# Fitting a helical minibinder to a BIG2 domain

A surface made largely of β-strands poses an awkward chemical problem. Much of its backbone is already hydrogen-bonded to itself, and here the exposed side chains mix charged, polar and aromatic groups. Whatever settles on them has to make up for the water it displaces.

The target is a BIG2 domain-containing protein from Longimicrobium, and the binder is an 88-residue helical miniprotein. All structures and binding effects here are computed, and none has been tested by experiment.

Target sequence: MQRRTRWTALLLTAAVTAGGAAACGDPLRPYPQFTINPRAVNVARGATVPVKIVLAGPNKSESWTVESGNPAVATVVQTETGATVSGASTGSTRLYVVTRTEGFGTVRDSATINVAP

Starting binder: SKEEFQDQLNEQMFDAREELYEIQQQNPQNQQQNEQEFQQLMQESHEEFQQLWEQIEQQPEQQQRRFFQRLFRRFRRRFRRFLRRIQQ

The two are predicted to dock like this:
Amino acid sequence: MQRRTRWTALLLTAAVTAGGAAACGDPLRPYPQFTINPRAVNVARGATVPVKIVLAGPNKSESWTVESGNPAVATVVQTETGATVSGASTGSTRLYVVTRTEGFGTVRDSATINVAP
Amino acid sequence: SKEEFQDQLNEQMFDAREELYEIQQQNPQNQQQNEQEFQQLMQESHEEFQQLWEQIEQQPEQQQRRFFQRLFRRFRRRFRRFLRRIQQ
Repeated sequence: MQRRTRWTALLLTAAVTAGGAAACGDPLRPYPQFTINPRAVNVARGATVPVKIVLAGPNKSESWTVESGNPAVATVVQTETGATVSGASTGSTRLYVVTRTEGFGTVRDSATINVAP
Repeated sequence: SKEEFQDQLNEQMFDAREELYEIQQQNPQNQQQNEQEFQQLMQESHEEFQQLWEQIEQQPEQQQRRFFQRLFRRFRRRFRRFLRRIQQ
């Protein structure tokens, strides 16, 4: 396919990535990338909801970590499959995830947290 | 170092993704297609990064910085053009 000149249509291949990769059938990820599901987390005050976080890509990473942008609004605790988000006060903040990778530097991503009354 | 320049690209991409998501929350049309186009832009920029490093690895750091600054400006310009298309 790199053949730009040959069977460009083959590129459309249905290479389906597990884990809801954004490019849908992006069969190659030449760099590490997080997927966070959902990317807008809605949680009631006093409640807790799970968030799935997957690091996909070509190389090994040290463990990744999560953090709340404002713990007074919502707290975030890492789990085996991602994180749990607990609503503390009505408002909005961010969930941040970060990892250090070999060869690709520091990779970060985020999601919105909305805490309902 | 290579890792320092890689971190700078990653930061630009993180900032770009944040801005895209804010815009998409206000304008939810075509989110899946827009995400695919953004993923392609990121992939192309990472490939450009790797190719550039191979070409300039032996040059002095001052020269390396100039080349990478041009790459980062190009990414930002392409991202802004992409944003204009999805907001029209």

At the outset, the binder's first helix lies along the target from Phe104 to Thr112, while its second meets the target's Tyr31 and Gln33. Each variant is made from the best design so far and compared with it.

## 1. What does arginine do at position 39?

Gln39→Arg replaces a glutamine on the binder's second helix that hydrogen-bonds to the target's Gln33. Predicted affinity stays about the same. The binder shifts and the arginine rests against Gln33, apparently an even trade for the hydrogen bond. The starting design stays.

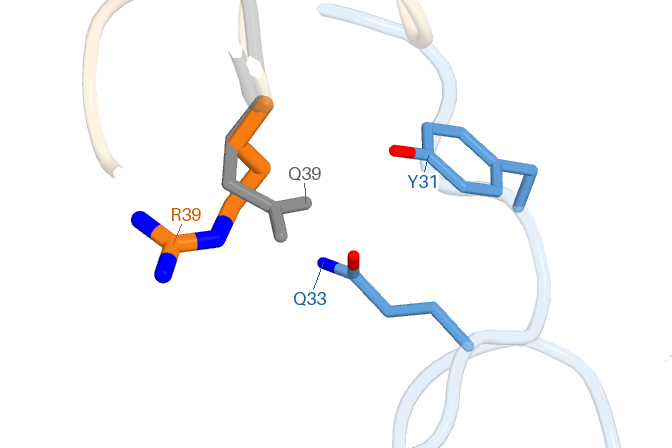
Gln39→Arg near the target's Tyr31 and Gln33, with the old side chain in gray, the new one in orange and target residues in blue. Only one of the repeated predictions is pictured each time, with dashes for its possible hydrogen bonds; the text follows the consensus of the predictions, so the two can differ.

## 2. Ring or acid at position 21?

The binder's Tyr21, on the first helix, lies against the target's Arg39 and hydrogen-bonds to it. With Tyr21→Asp, predicted affinity rises.

The aspartate takes a different partner, packing against the target's Arg94 and forming a salt bridge with it. As the pose adjusts, the binder's Glu47 reaches the target's Pro30, while its Glu3 loses a salt bridge to Arg100 and its Arg17 stops packing against Asp109. The new charge pair probably outweighs these losses, and Asp21 is carried forward.

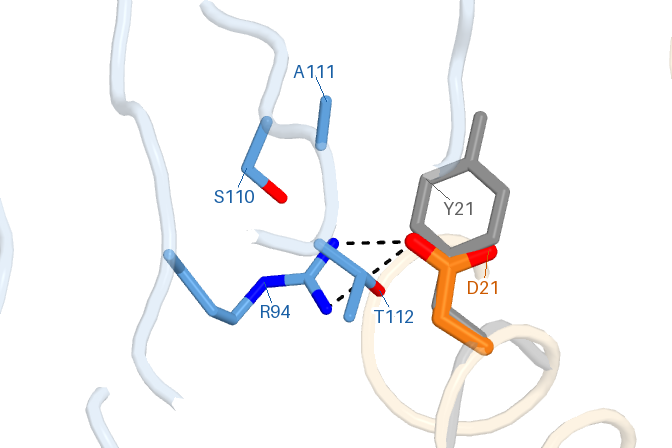
Tyr21→Asp with the target's Arg94, Ser110, Ala111 and Thr112.

## 3. Does the length of the acid at position 15 matter?

Asp15→Glu lengthens a first-helix residue that has no lasting contact with the target. Predicted affinity hardly moves. The glutamate finds no partner either, and although the binder's Glu47 leaves the target's Pro30, that seems to cost little. Asp15 remains.

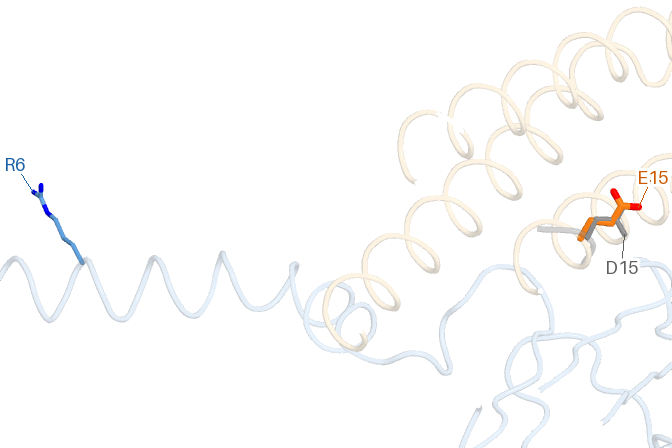
Asp15→Glu with the target's Arg6.

## 4. What about a hydrophobic residue at position 12?

Gln12→Leu alters another first-helix residue with no steady hold on the target, and predicted affinity is essentially unchanged. The leucine also stays clear of the interface, so it presumably has no target surface to bury. Gln12 stays.

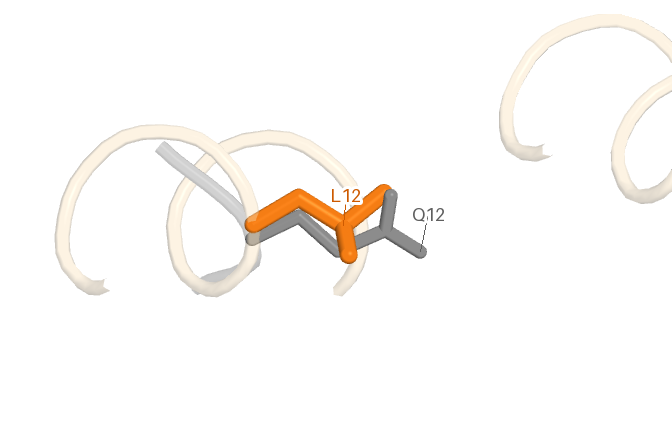
Gln12→Leu on the binder, with no target residue close enough to show.

## 5. How does tyrosine fare at position 10?

Asn10→Tyr replaces a first-helix amide that hydrogen-bonds to the backbone of the target's Phe104 and Thr106. Predicted affinity holds level.

In a shifted pose, the tyrosine hydrogen-bonds to the backbone of the target's Pro32 and packs against Val107, while the binder's Glu47 loses Pro30. The new backbone bond and packing may compensate for what asparagine supplied. The design keeps Asn10.

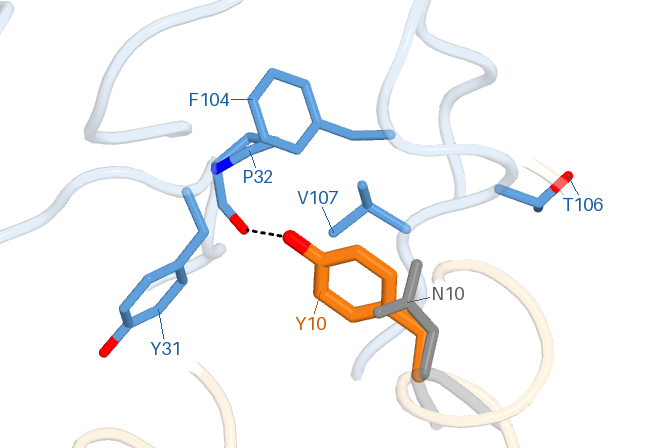
Asn10→Tyr among the target's Tyr31, Pro32, Phe104, Thr106 and Val107.

## 6. What does a branched side chain do at position 43?

In the best design so far, Gln43 on the second helix only grazes the target's Pro30 and Gln33. Gln43→Thr leaves predicted affinity about where it was. The threonine sits against Pro30, and the binder's Glu3 regains its salt bridge to the target's Arg100. These contacts bring no evident benefit, and the substitution is set aside.

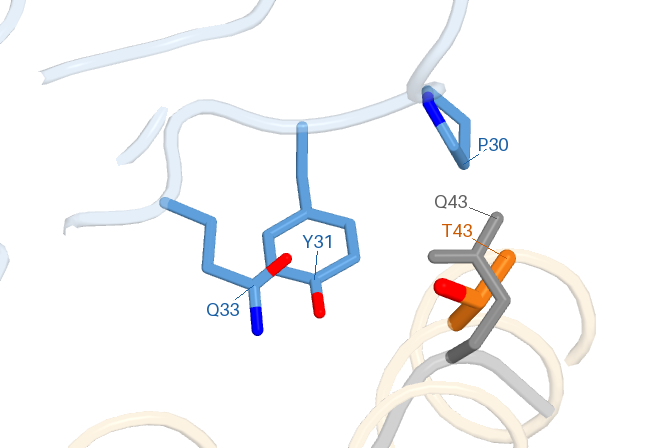
Gln43→Thr beside the target's Pro30, Tyr31 and Gln33.

## 7. What does a hydroxyl do at position 14?

Phe14→Tyr adds a hydroxyl to a first-helix ring that lies against the target's Tyr96, Arg108 and Asp109. Predicted affinity falls.

The tyrosine keeps those neighbors and also touches Ser110, but it makes no hydrogen bond, and the binder shifts. A plausible reading is that the extra bulk fits poorly and the hydroxyl sheds water without gaining a partner. Phe14 is retained.

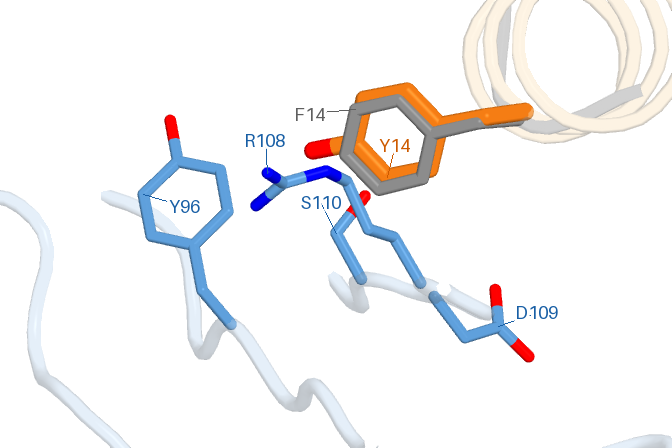
Phe14→Tyr against the target's Tyr96, Arg108, Asp109 and Ser110.

## 8. What happens when the charge at position 11 is reversed?

Glu11→Arg changes a first-helix acid that, in the best design so far, just brushes the target's Arg108. There is little change in predicted affinity. The new arginine has no steady target contact, and the binder's Glu47 slips off Pro30. The glutamate was probably contributing little, and the reversal is not adopted.

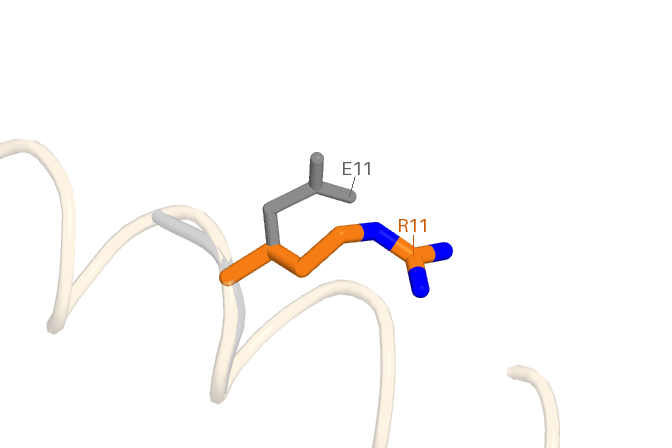
Glu11→Arg on the binder, with no target residue within drawing range.

## 9. Aspartate or glutamate at position 21?

Asp21→Glu adds a methylene to the binder residue that packs and pairs with the target's Arg94. The result is a fall in predicted affinity.

The glutamate forms salt bridges with both Arg39 and Arg94 of the target, but it now packs against Arg39 and approaches the negatively charged Asp109. The binder's Glu47 also loses Pro30. Repulsion and greater flexibility may outweigh the added charge pair, so Asp21 stays.

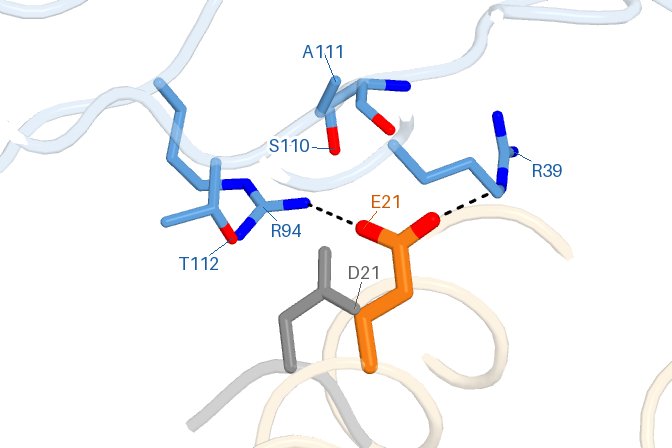
Asp21→Glu with the target's Arg39, Arg94, Ser110, Ala111 and Thr112.

## 10. How does leucine compare with asparagine at position 10?

Asn10→Leu puts a hydrocarbon of similar size in place of the binder amide bonded to the backbone of the target's Phe104 and Thr106. Predicted affinity falls sharply.

Leucine makes only glancing contact with the target's Phe104, Thr106 and Val107, and the binder's Glu47 leaves Pro30. Unlike asparagine or tyrosine, this side chain cannot hydrogen-bond, which likely leaves the target's backbone unsatisfied. Asn10 is kept.

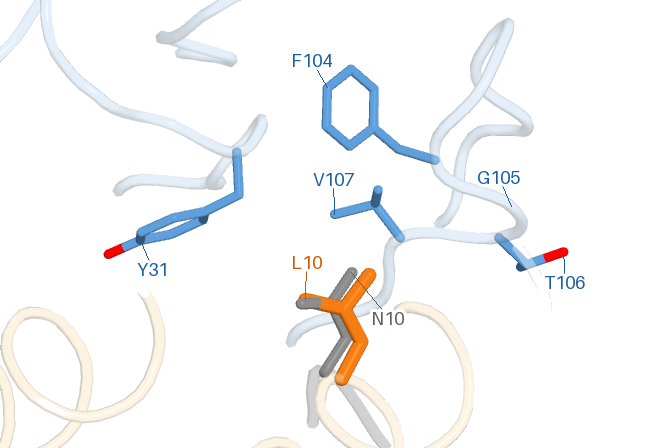
Asn10→Leu near the target's Tyr31 and Phe104 through Val107.

## 11. What does arginine at position 39 do alongside Asp21?

Gln39→Arg is now made in a binder carrying Asp21, again replacing a glutamine hydrogen-bonded to the target's Gln33. Predicted affinity rises.

The arginine both packs against Gln33 and hydrogen-bonds to it, and it bonds to the backbone of the target's Phe34, despite the like charge of the target's own Arg39 nearby. The binder's Gln50 and Glu54 meet the target's Arg29, the latter through a salt bridge, while Glu47 loses Pro30.

This substitution was neutral in the starting design, so the pose that comes with Asp21 may be what lets the arginine reach its partners. It joins the best design so far.

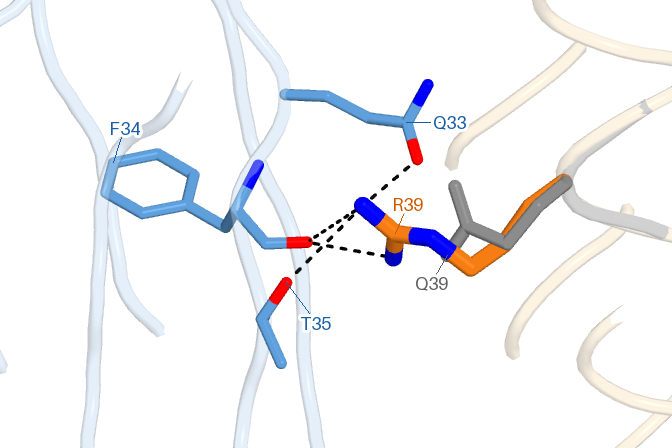
Gln39→Arg beside the target's Gln33, Phe34 and Thr35.

## 12. Does the charge at position 44 matter?

Glu44→Gln neutralizes a second-helix residue with no stable target contact. Predicted affinity is much the same. Although the pose moves, the glutamine is equally unengaged, which suggests that this charge does little at the interface. Glu44 stays.

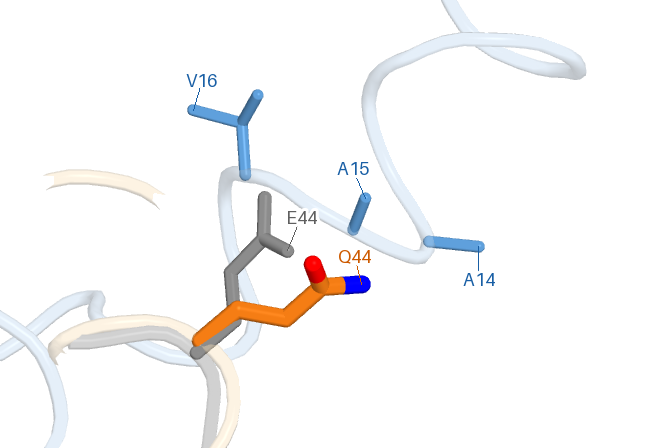
Glu44→Gln with the target's Ala14, Ala15 and Val16.

## 13. Arginine or tyrosine at position 17?

Arg17→Tyr replaces a first-helix residue that forms a salt bridge with the target's Asp109 while pressed against the like-charged target Arg39. Predicted affinity neither rises nor falls appreciably.

Tyrosine keeps the packing and gives up both the attraction and the repulsion, which may roughly cancel. Nearby, the binder's Glu18 hydrogen-bonds to the target's Ser110, and its Asp21 gains a salt bridge with the target's Arg39 but stops packing against Arg94. Arg17 remains.

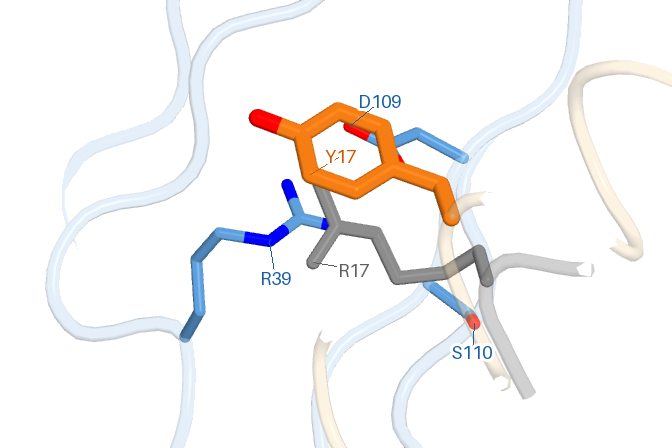
Arg17→Tyr with the target's Arg39, Asp109 and Ser110.

## 14. Aromatic or aliphatic at position 14?

Phe14→Leu removes the binder ring that now rests on the target's Tyr96, Arg108, Asp109 and Ser110. Predicted affinity rises.

Leucine touches only Arg108 and Asp109. In the adjusted pose, the binder's Glu18 gains a hydrogen bond to the target's Tyr96, while its Gln50 leaves Arg29. Taken with the tyrosine variant, this suggests a tight spot where a smaller nonpolar side chain lets the helix seat better. Leu14 is carried forward.

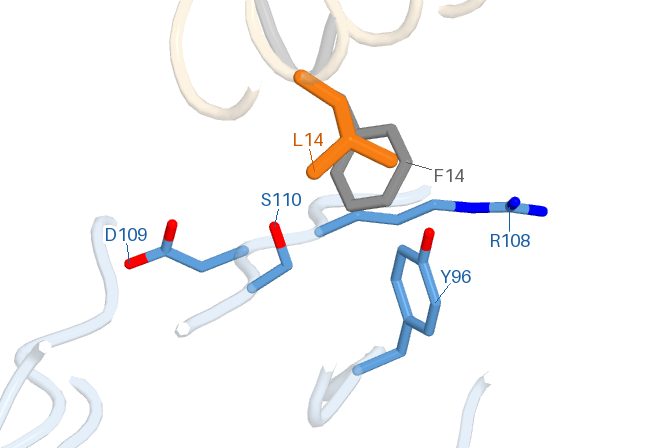
Phe14→Leu against the target's Tyr96, Arg108, Asp109 and Ser110.

## 15. How does serine fare at position 10?

Asn10→Ser shortens the binder side chain that bonds to the backbone of the target's Phe104 and Thr106. Here predicted affinity falls.

Serine keeps the bond to Thr106 but loses Phe104, probably for lack of reach. The binder's Gln6, Asp7 and Arg39 pick up contacts with the target's Gly105, Thr106 and Gln33, respectively, while its Gln43 comes off Tyr31. The gains apparently fall short of replacing the lost bond, and Asn10 stays.

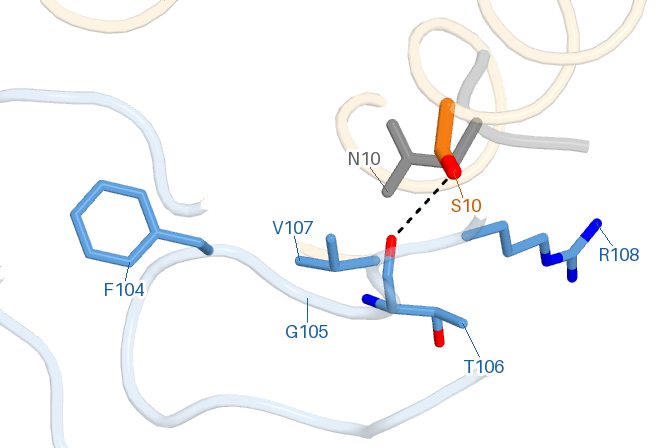
Asn10→Ser along the target's Phe104 through Arg108.

## 16. Does side-chain shape matter at position 83?

Leu83→Ile swaps one isomer for another on the binder's third helix, where the leucine has no steady contact with the target. Predicted affinity shows no real change. Isoleucine is likewise out of contact, which probably explains the result, and Leu83 is kept.

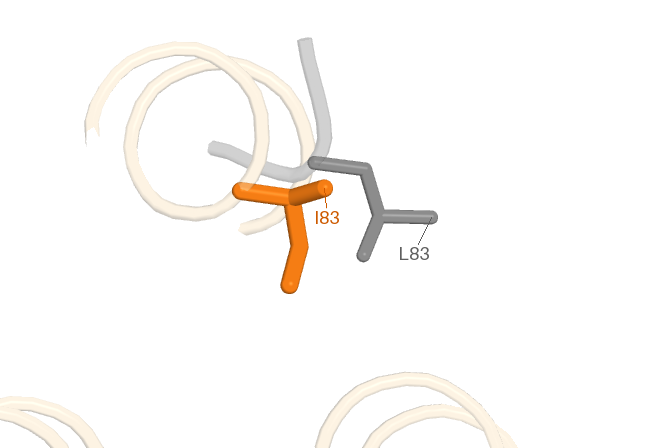
Leu83→Ile on the binder, with no target residue near enough to draw.

## 17. What does neutralizing position 44 do alongside Leu14?

Glu44→Gln is made in the binder carrying Leu14, where the glutamate still has no regular target partner. Predicted affinity stays level. The glutamine again forms no lasting contact, so there is presumably little for it to change, and the substitution is left out.

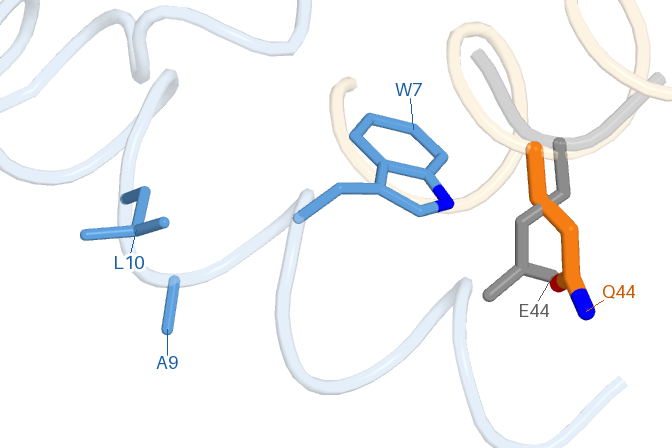
Glu44→Gln with the target's Trp7, Ala9 and Leu10.

## What does this target want from a binder?

The best design overall combines Tyr21→Asp, Gln39→Arg and Phe14→Leu. Its predicted affinity is far higher than that of the starting design, and its interface is modeled with confidence.

Final binder: SKEEFQDQLNEQMLDAREELDEIQQQNPQNQQQNEQEFRQLMQESHEEFQQLWEQIEQQPEQQQRRFFQRLFRRFRRRFRRFLRRIQQ

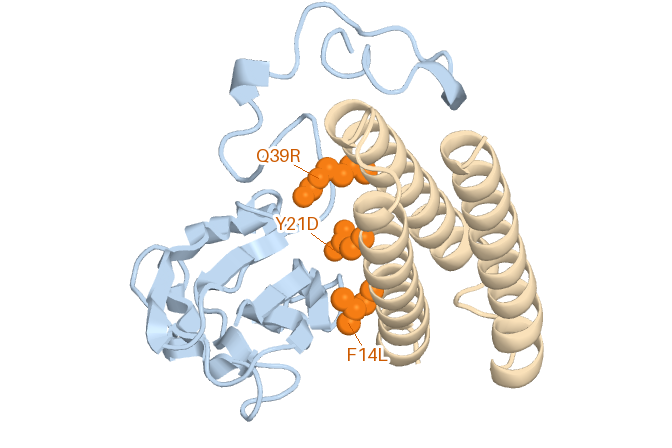
The final complex, with the target in pale blue, the binder in pale orange and the side chains that differ from the start as orange spheres.

On the binder's first helix, the predictions favor a side chain at position 10 that hydrogen-bonds to the target's backbone. Asparagine bridges Phe104 and Thr106, and tyrosine does about as well by another route. They favor a compact nonpolar leucine at position 14, against the target's Arg108 and Asp109, and a short acid at position 21, paired with its Arg94. On the second helix, they favor arginine at position 39, reaching the target's Gln33 and the Phe34 backbone, though this benefit appears only with Asp21 present.

Around these, the binder's Gln6, Asp7, Arg17, Glu18 and Gln25 meet the target's Phe104, Thr106, Asp109, Tyr96 and Thr112, respectively, and its Gln43 and His46 rest on Tyr31. Of these supporting positions, only 17 and 43 were varied, and each tolerated its replacement. Substitutions at binder positions 11, 12, 15, 44 and 83, which have little or no target contact, make no appreciable predicted difference.

The predictions argue most strongly against leucine at position 10, which offers the target's backbone no hydrogen bond. They also disfavor the short serine there, aromatic bulk at position 14, and a ring or a longer acid at position 21. Extra contacts alone are a poor guide, since fit and the right chemical partner appear to matter more on this surface.